# Mutating a nanobody against a Bacteroidales DUF3244 domain-containing protein

Target, a DUF3244 domain-containing protein from Bacteroidales: MSILSAITIQKKEESNPITLEGDLQAGSIRKGGNDVTAEVQGNVIVVQFHKDVGNLLVLLNNSMCDTVFQMTVNTSEQTQVYIPLSGLPSGMYTITFSNNFGTLNGNFEI

Starting nanobody binder, numbered sequentially along its chain: QVQLQESGGGLVQAGGSLRLSCAASGTIDSNFYMGWYRQAPGKERELVAGISYSGSAYYADSVKSRFTISRDNAKNTVYLQMNSLKPEDTAVYYCAAFRQTGNPEEYWGQGTQVTVSS

Predicted structure:
Amino acid sequence: MSILSAITIQKKEESNPITLEGDLQAGSIRKGGNDVTAEVQGNVIVVQFHKDVGNLLVLLNNSMCDTVFQMTVNTSEQTQVYIPLSGLPSGMYTITFSNNFGTLNGNFEI
Amino acid sequence: QVQLQESGGGLVQAGGSLRLSCAASGTIDSNFYMGWYRQAPGKERELVAGISYSGSAYYADSVKSRFTISRDNAKNTVYLQMNSLKPEDTAVYYCAAFRQTGNPEEYWGQGTQVTVSS
Repeated sequence: MSILSAITIQKKEESNPITLEGDLQAGSIRKGGNDVTAEVQGNVIVVQFHKDVGNLLVLLNNSMCDTVFQMTVNTSEQTQVYIPLSGLPSGMYTITFSNNFGTLNGNFEI
Repeated sequence: QVQLQESGGGLVQAGGSLRLSCAASGTIDSNFYMGWYRQAPGKERELVAGISYSGSAYYADSVKSRFTISRDNAKNTVYLQMNSLKPEDTAVYYCAAFRQTGNPEEYWGQGTQVTVSS
């Protein structure tokens, strides 16, 4: 298998973007979704930070509003993080990113 | 390369306690999410308890208040204290480590059997 074929198969079959709503910086008209993007790839969420938005609290909540995952990340030091979804029950979840300015969140299904 | 070794499983009567340990060898650093998972026969593997690299803990509803996850970074070891055990806790318990920054890495132990008799 060529390296290109493996990359193409992985991206086409596993990527499922999460639509994010909200703002993480002052003065932006656009939703903060372009500053942070998230997508489900197999049993992991890949989160990319396209901009330094400071220290973020990352929460994953189930449909009962229980926190099932939490981490903090310094976006001046990290350009992406991975959140494991293995072993979580099927259903609806919310991912939330928060800093001192505001909140960015999105829903996804497992 | 990382290897995870579970220990502490066994047979226990309902209402009893067990403490599981997961020792990591190799280059596990603070960038790893560590978790305990379990799988009973005929069921999907489920996350029982996890601890993010920043130190936050999660517990499945079925084990809340009965189980406690903890982490000793100096020993590269994660523990699961299991109290008030029930027959439905019977399963093979797996330790897992997931690298959350840089390149993704995923490691699983071989599992340790926990059997809770009524």

All structures and binding outcomes here are computed, not measured.

## Variant 1

Problem: How do Y53D, Y58D and P104T affect complex formation?

Solution: Complex formation is predicted to be strongly disfavoured. In the starting binder, Y53, Y58 and P104 rest against target M71, V68 and Y82, respectively, but the variant cannot be placed reliably. Bringing carboxylates to nonpolar side chains is a plausible cost, though no single mutation can be blamed. The starting design remains the running best.

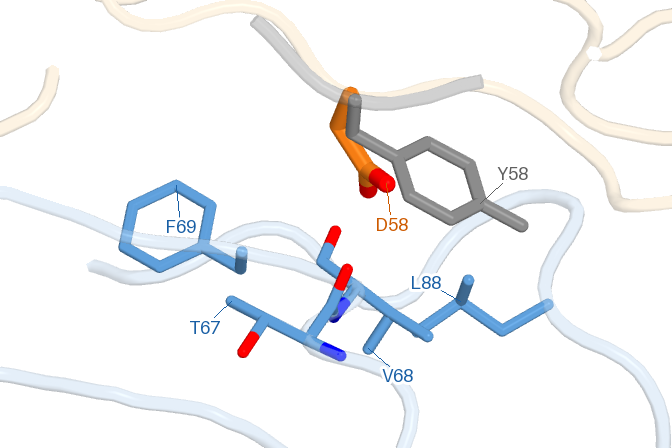
Y58D overlaid on the earlier pose, with the old side chain gray, the new one orange and target T67, V68, F69 and L88 blue. Each close-up shows one of several predicted models, with close polar atoms joined by dashes; the text goes by what most predictions agree on, which may be fewer bonds.

## Variant 2

Problem: What is the expected effect of G102A on binding?

Solution: It is expected to diminish binding greatly. Binder G102, in CDR3, only grazes target Q80 and Y82, yet with alanine no dependable binding arrangement emerges. Such faint contacts do not explain the result. Glycine stays.

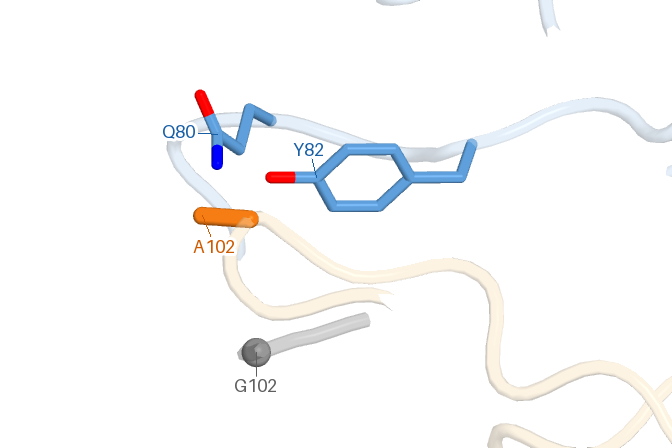
G102A overlaid on the earlier pose, with target Q80 and Y82.

## Variant 3

Problem: Do S54Y and S56N impair binding?

Solution: Yes, predicted binding is severely impaired. In the binder's CDR2, S54 hydrogen-bonds to the backbone of target T72, and S56 lies against target Q70. The variant's position is uncertain, so crowding by the larger side chains is only a possible reason. Neither is kept.

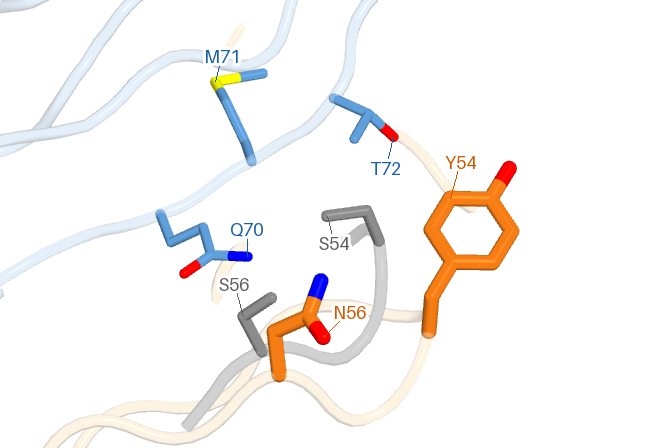
S54Y and S56N overlaid on the earlier pose, with target Q70, M71 and T72.

## Variant 4

Problem: How would you characterise the binding outcome of S52A, Y53I and Q100L?

Solution: Predicted binding is impaired, and the running best stands. The binder's CDR2 loses the hydrogen bond from S52 to the target Q70 backbone and the contact of Y53 with target M71. In CDR3, L100 keeps the backbone pairing with target Y82, lacks glutamine's side-chain hydrogen bond, and spreads across target L4, F69, M71 and P84. The binder shifts, and its Y37 leaves target S86 and G87 while its F98 leaves target P84. These losses may outweigh the new hydrophobic contact.

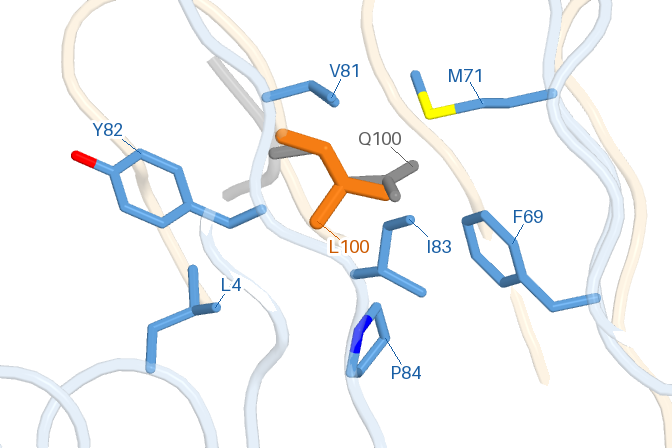
Q100L with target L4, F69, M71, Y82 and P84.

## Variant 5

Problem: Do Y33F, S54R and S56R compromise binding?

Solution: Yes, binding is predicted to be badly compromised. Binder Y33, in CDR1 against target F69 and P84, loses its hydroxyl, while the serines facing target T72 and Q70 become long and positively charged. The arginines may fit poorly along this strand, but there is no trustworthy structure to check. All are discarded.

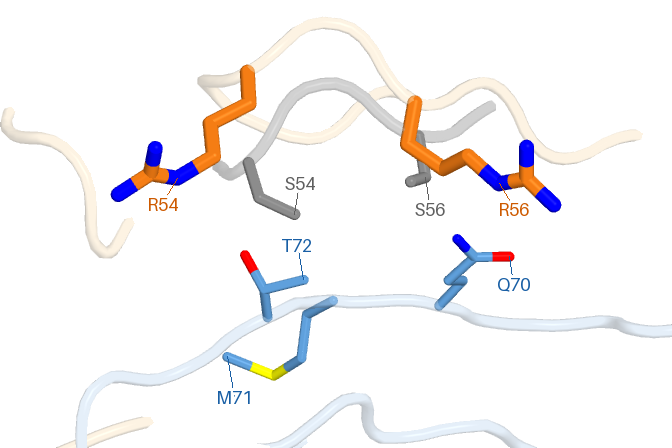
S56R and S54R overlaid on the earlier pose, with target Q70, M71 and T72.

## Variant 6

Problem: Suppose we introduce S54G and N103G. What happens to binding?

Solution: Predicted binding decreases, so neither is retained. Binder position 54 gives up its hydrogen bond to the target T72 backbone. Position 103 in CDR3, previously without a lasting partner, now just brushes target Y82. The missing bond and added loop flexibility could both contribute.

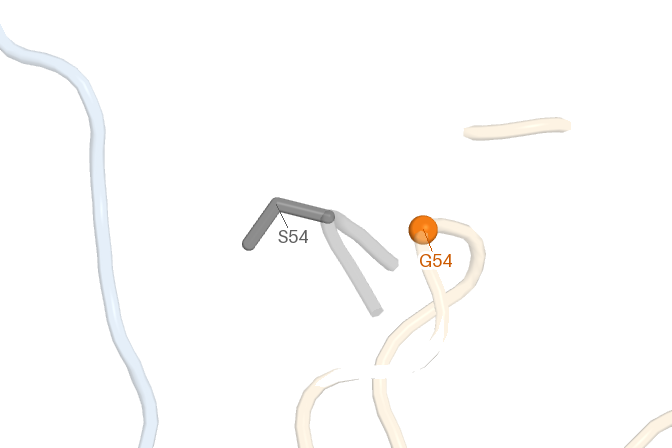
S54G with the old binder overlaid on the new pose and no target residue near enough to draw.

## Variant 7

Problem: What do you predict for complex formation with Y33W and Y58P?

Solution: Complex formation is predicted to be favoured, making this the running best. Binder W33 still meets target F69 and P84 and adds a hydrogen bond to the Q70 backbone. Where binder Y58 met target V68, proline lies along T67, F69 and Q70. The binder shifts: its E106 and W108 reach target S86, while its framework L47 loses a backbone hydrogen bond with target G87. The compact proline may seat better against this stretch, but the mutations' contributions cannot be separated.

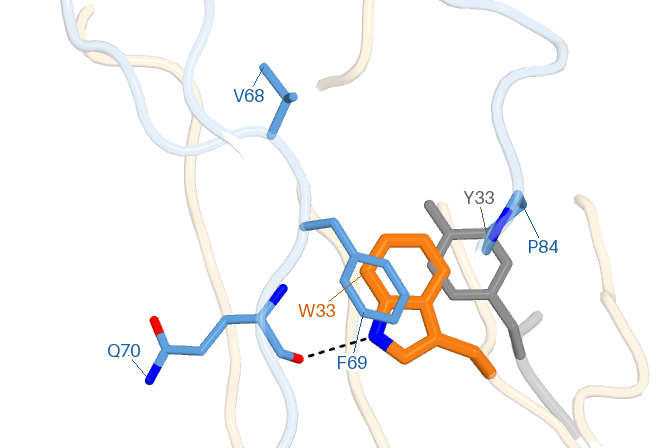
Y33W with target V68, F69, Q70 and P84.

## Variant 8

Problem: In short, what should W33Y, S52E and P104F do to binding?

Solution: They are expected to enhance it, and all enter the running best. Binder S52 only skims the target, whereas E52 reaches target M71 and hydrogen-bonds to the T72 backbone. Binder F104 keeps proline's contact with target Y82 and adds V44, a plausible home for an aromatic ring. The restored binder Y33 touches only target F69, but binder L47 regains its backbone bond with target G87. The gain belongs to the combination.

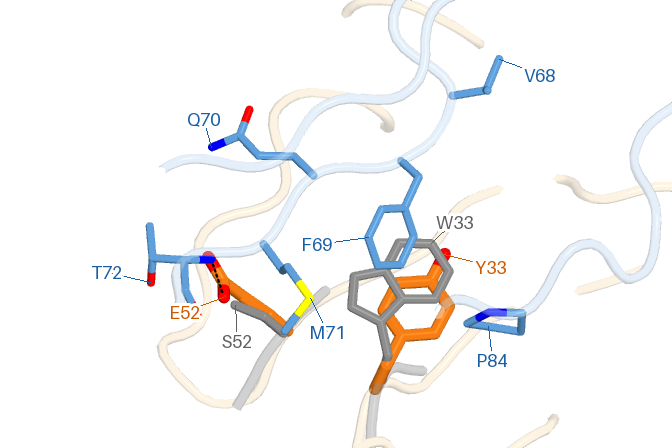
W33Y and S52E with target F69, Q70, M71, T72 and P84.

## Variant 9

Problem: Does Q100I impair binding?

Solution: No, it improves predicted binding and is carried forward. Binder I100 preserves the contacts with target M71 and Y82 and the backbone pairing with Y82, although glutamine's side-chain hydrogen bond disappears. Elsewhere, binder L47 picks up target V68. Isoleucine is nonpolar and branches close to the backbone, favouring an extended conformation, so it may suit both these hydrophobic neighbours and pairing with a target strand.

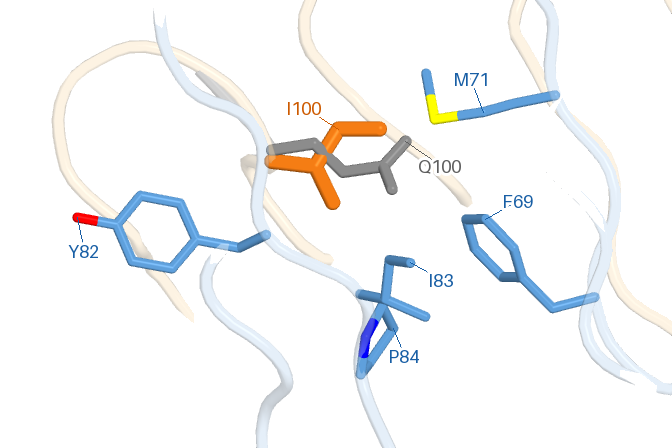
Q100I with target F69, M71, Y82, I83 and P84.

## Variant 10

Problem: What is the binding outcome of F98S and T101L?

Solution: Modelled binding is weaker, and both are dropped. In the binder's CDR3, position 101 adds target V81 to its contact with Q78, while position 98 keeps target P84 but loses S86. Binder Y37 and L47 also lose contacts with the target's S86–L88 loop. Removing the phenyl ring may loosen that side of the interface.

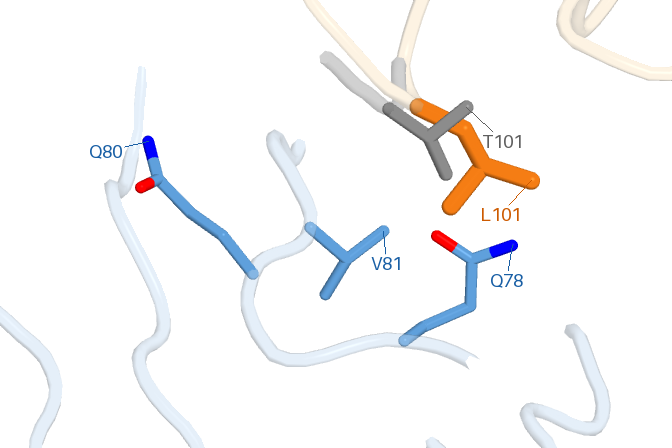
T101L with target Q78, Q80 and V81.

## Variant 11

Problem: Would you say P58M and I100W compromise binding?

Solution: Yes, computed binding suffers greatly. Binder M58 lacks proline's contact with target V68. Binder W100 keeps target M71 and the backbone pairing, but trades packing against Y82 for Q78 and V81. The framework again loses contacts with the target's S86–L88 loop, perhaps because the bulkier residues disturb the fit. The running best holds.

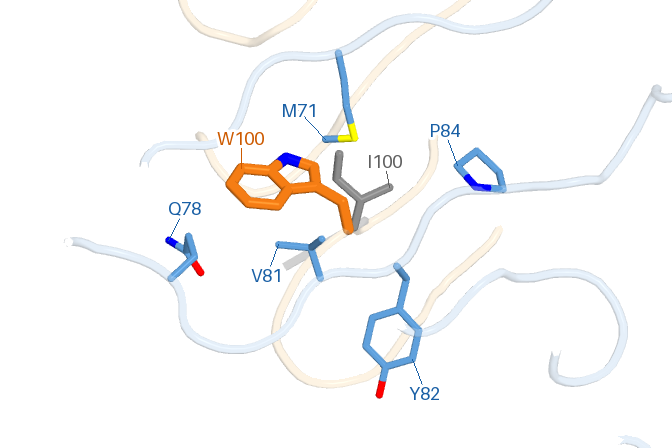
I100W with target M71, Q78, V81, Y82 and P84.

## Variant 12

Problem: If we make E52S, F98L and F104V, what happens to binding?

Solution: Predicted binding falls sharply, and none is adopted. Each mutation shrinks an engaged binder side chain: E52 at target M71 and T72, F98 at target P84 and S86, and F104 at target V44 and Y82. Reduced coverage is a reasonable guess, but the modelled complex is too uncertain to show what is lost.

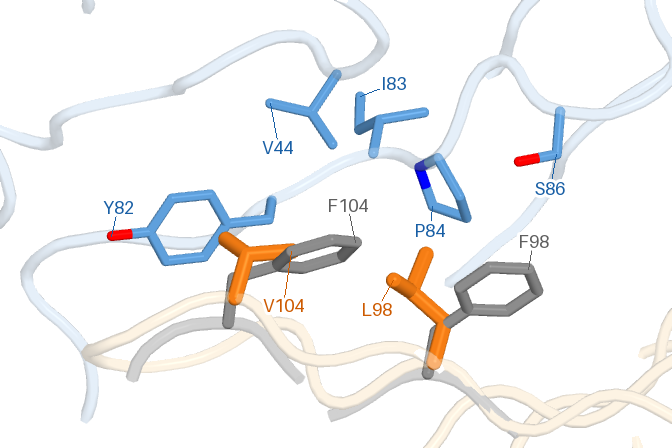
F104V and F98L overlaid on the earlier pose, with target V44, Y82, P84 and S86.

## Variant 13

Problem: What effect on binding do you expect from N31D?

Solution: It is expected to have essentially none. Binder N31, in CDR1, scarcely reaches target Q78, and aspartate finds no lasting partner, so the new charge probably lies outside the interface. Asparagine stays.

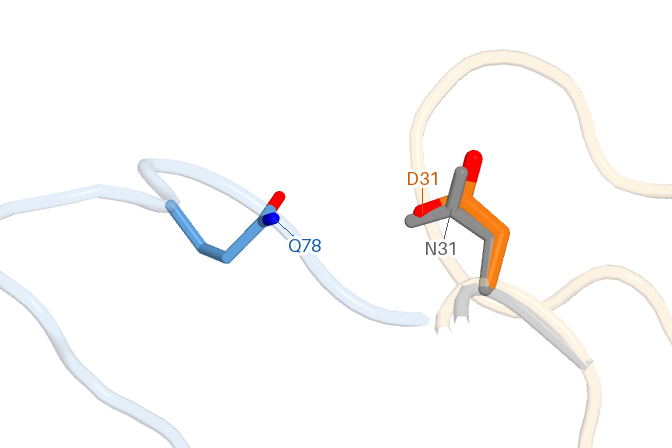
N31D with target Q78.

## Variant 14

Problem: Is binding impaired by N31L, F98W and I100L?

Solution: Yes, the predicted impairment is large, so the running best is unchanged. Binder L31 remains marginal, binder W98 keeps target P84 but loses S86, and binder L47 parts from target L88. Binder L100 actually adds target F69 and P84. The contacts do not account for so large a drop, and touching more residues need not mean a better fit.

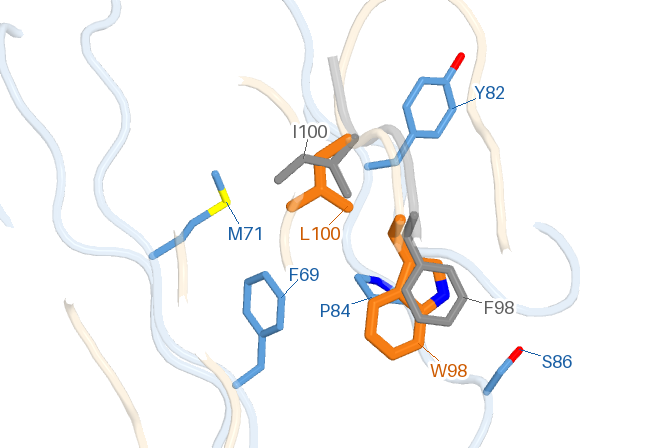
I100L and F98W with target F69, M71, Y82, P84 and S86.

## Variant 15

Problem: How would you describe binding after E52S, P58N and G102L?

Solution: Predicted binding is about unchanged, and the variant is set aside. Binder S52 keeps target M71 but loses the hydrogen bond to T72. Binder N58 leaves target Q70 but hydrogen-bonds to the V68 backbone, possibly compensating. Binder L102, like glycine, hardly meets target Q80 and Y82, so glycine appears dispensable in this setting despite the G102A result.

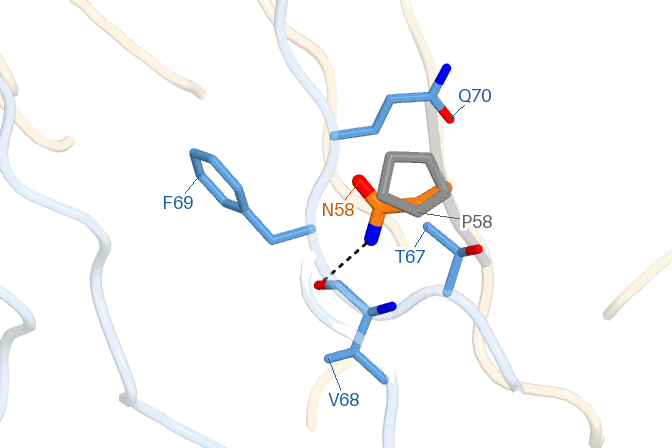
P58N with target T67, V68, F69 and Q70.

## Variant 16

Problem: Is binding compromised by N103F and F104Y?

Solution: No, predicted binding stays about level. Binder position 103 only brushes target Y82 with either side chain. Binder Y104 retains target V44 and Y82 and adds P84, suggesting that either aromatic ring serves. Neither mutation is carried forward.

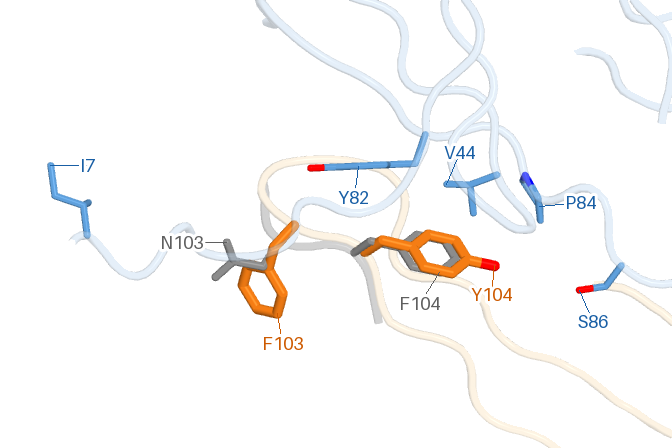
F104Y and N103F with target I7, V44, Y82, P84 and S86.

## The overall best design

Variant 9 is the overall best, carrying S52E, Y58P, Q100I and P104F. Its interface is confidently modelled, and its predicted binding is far better than the starting design's.

Final sequence: QVQLQESGGGLVQAGGSLRLSCAASGTIDSNFYMGWYRQAPGKERELVAGIEYSGSAPYADSVKSRFTISRDNAKNTVYLQMNSLKPEDTAVYYCAAFRITGNFEEYWGQGTQVTVSS

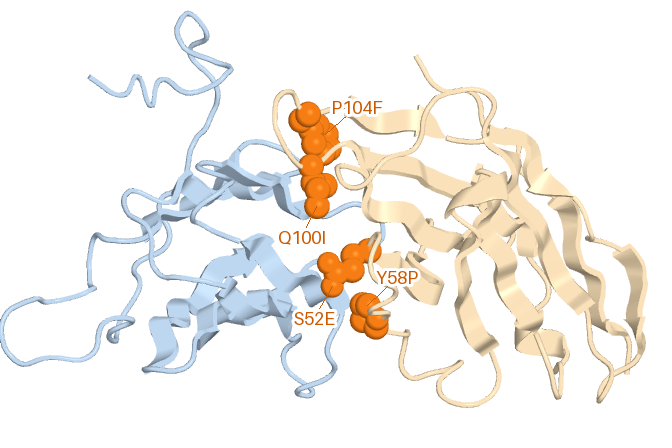
The whole final complex, with the target pale blue, the binder pale orange and side chains that differ from the start as orange spheres.

The predictions favour a hydrophobic CDR3 paired backbone to backbone with target Y82. Isoleucine at binder position 100, against target M71 and Y82, is the only gain isolated by a single mutation. Around it, they favour phenylalanine at binder 98 against target P84 and S86, and an aromatic ring at binder 104 against target V44 and Y82.

Along target T67–T72, they favour an aromatic residue at binder 33, glutamate at 52 reaching the target backbone, and compact proline at 58, although serine at 52 with asparagine at 58 does about as well in one combination. Binder framework residues Y37, L47 and W108 complete the interface at the target's S86–L88 loop.

The changes to avoid, mostly judged from combined mutations, are replacing binder S54, enlarging S56, exchanging Y53 or F98, and putting leucine or tryptophan at 100. Extra contacts alone do not reliably improve predicted binding.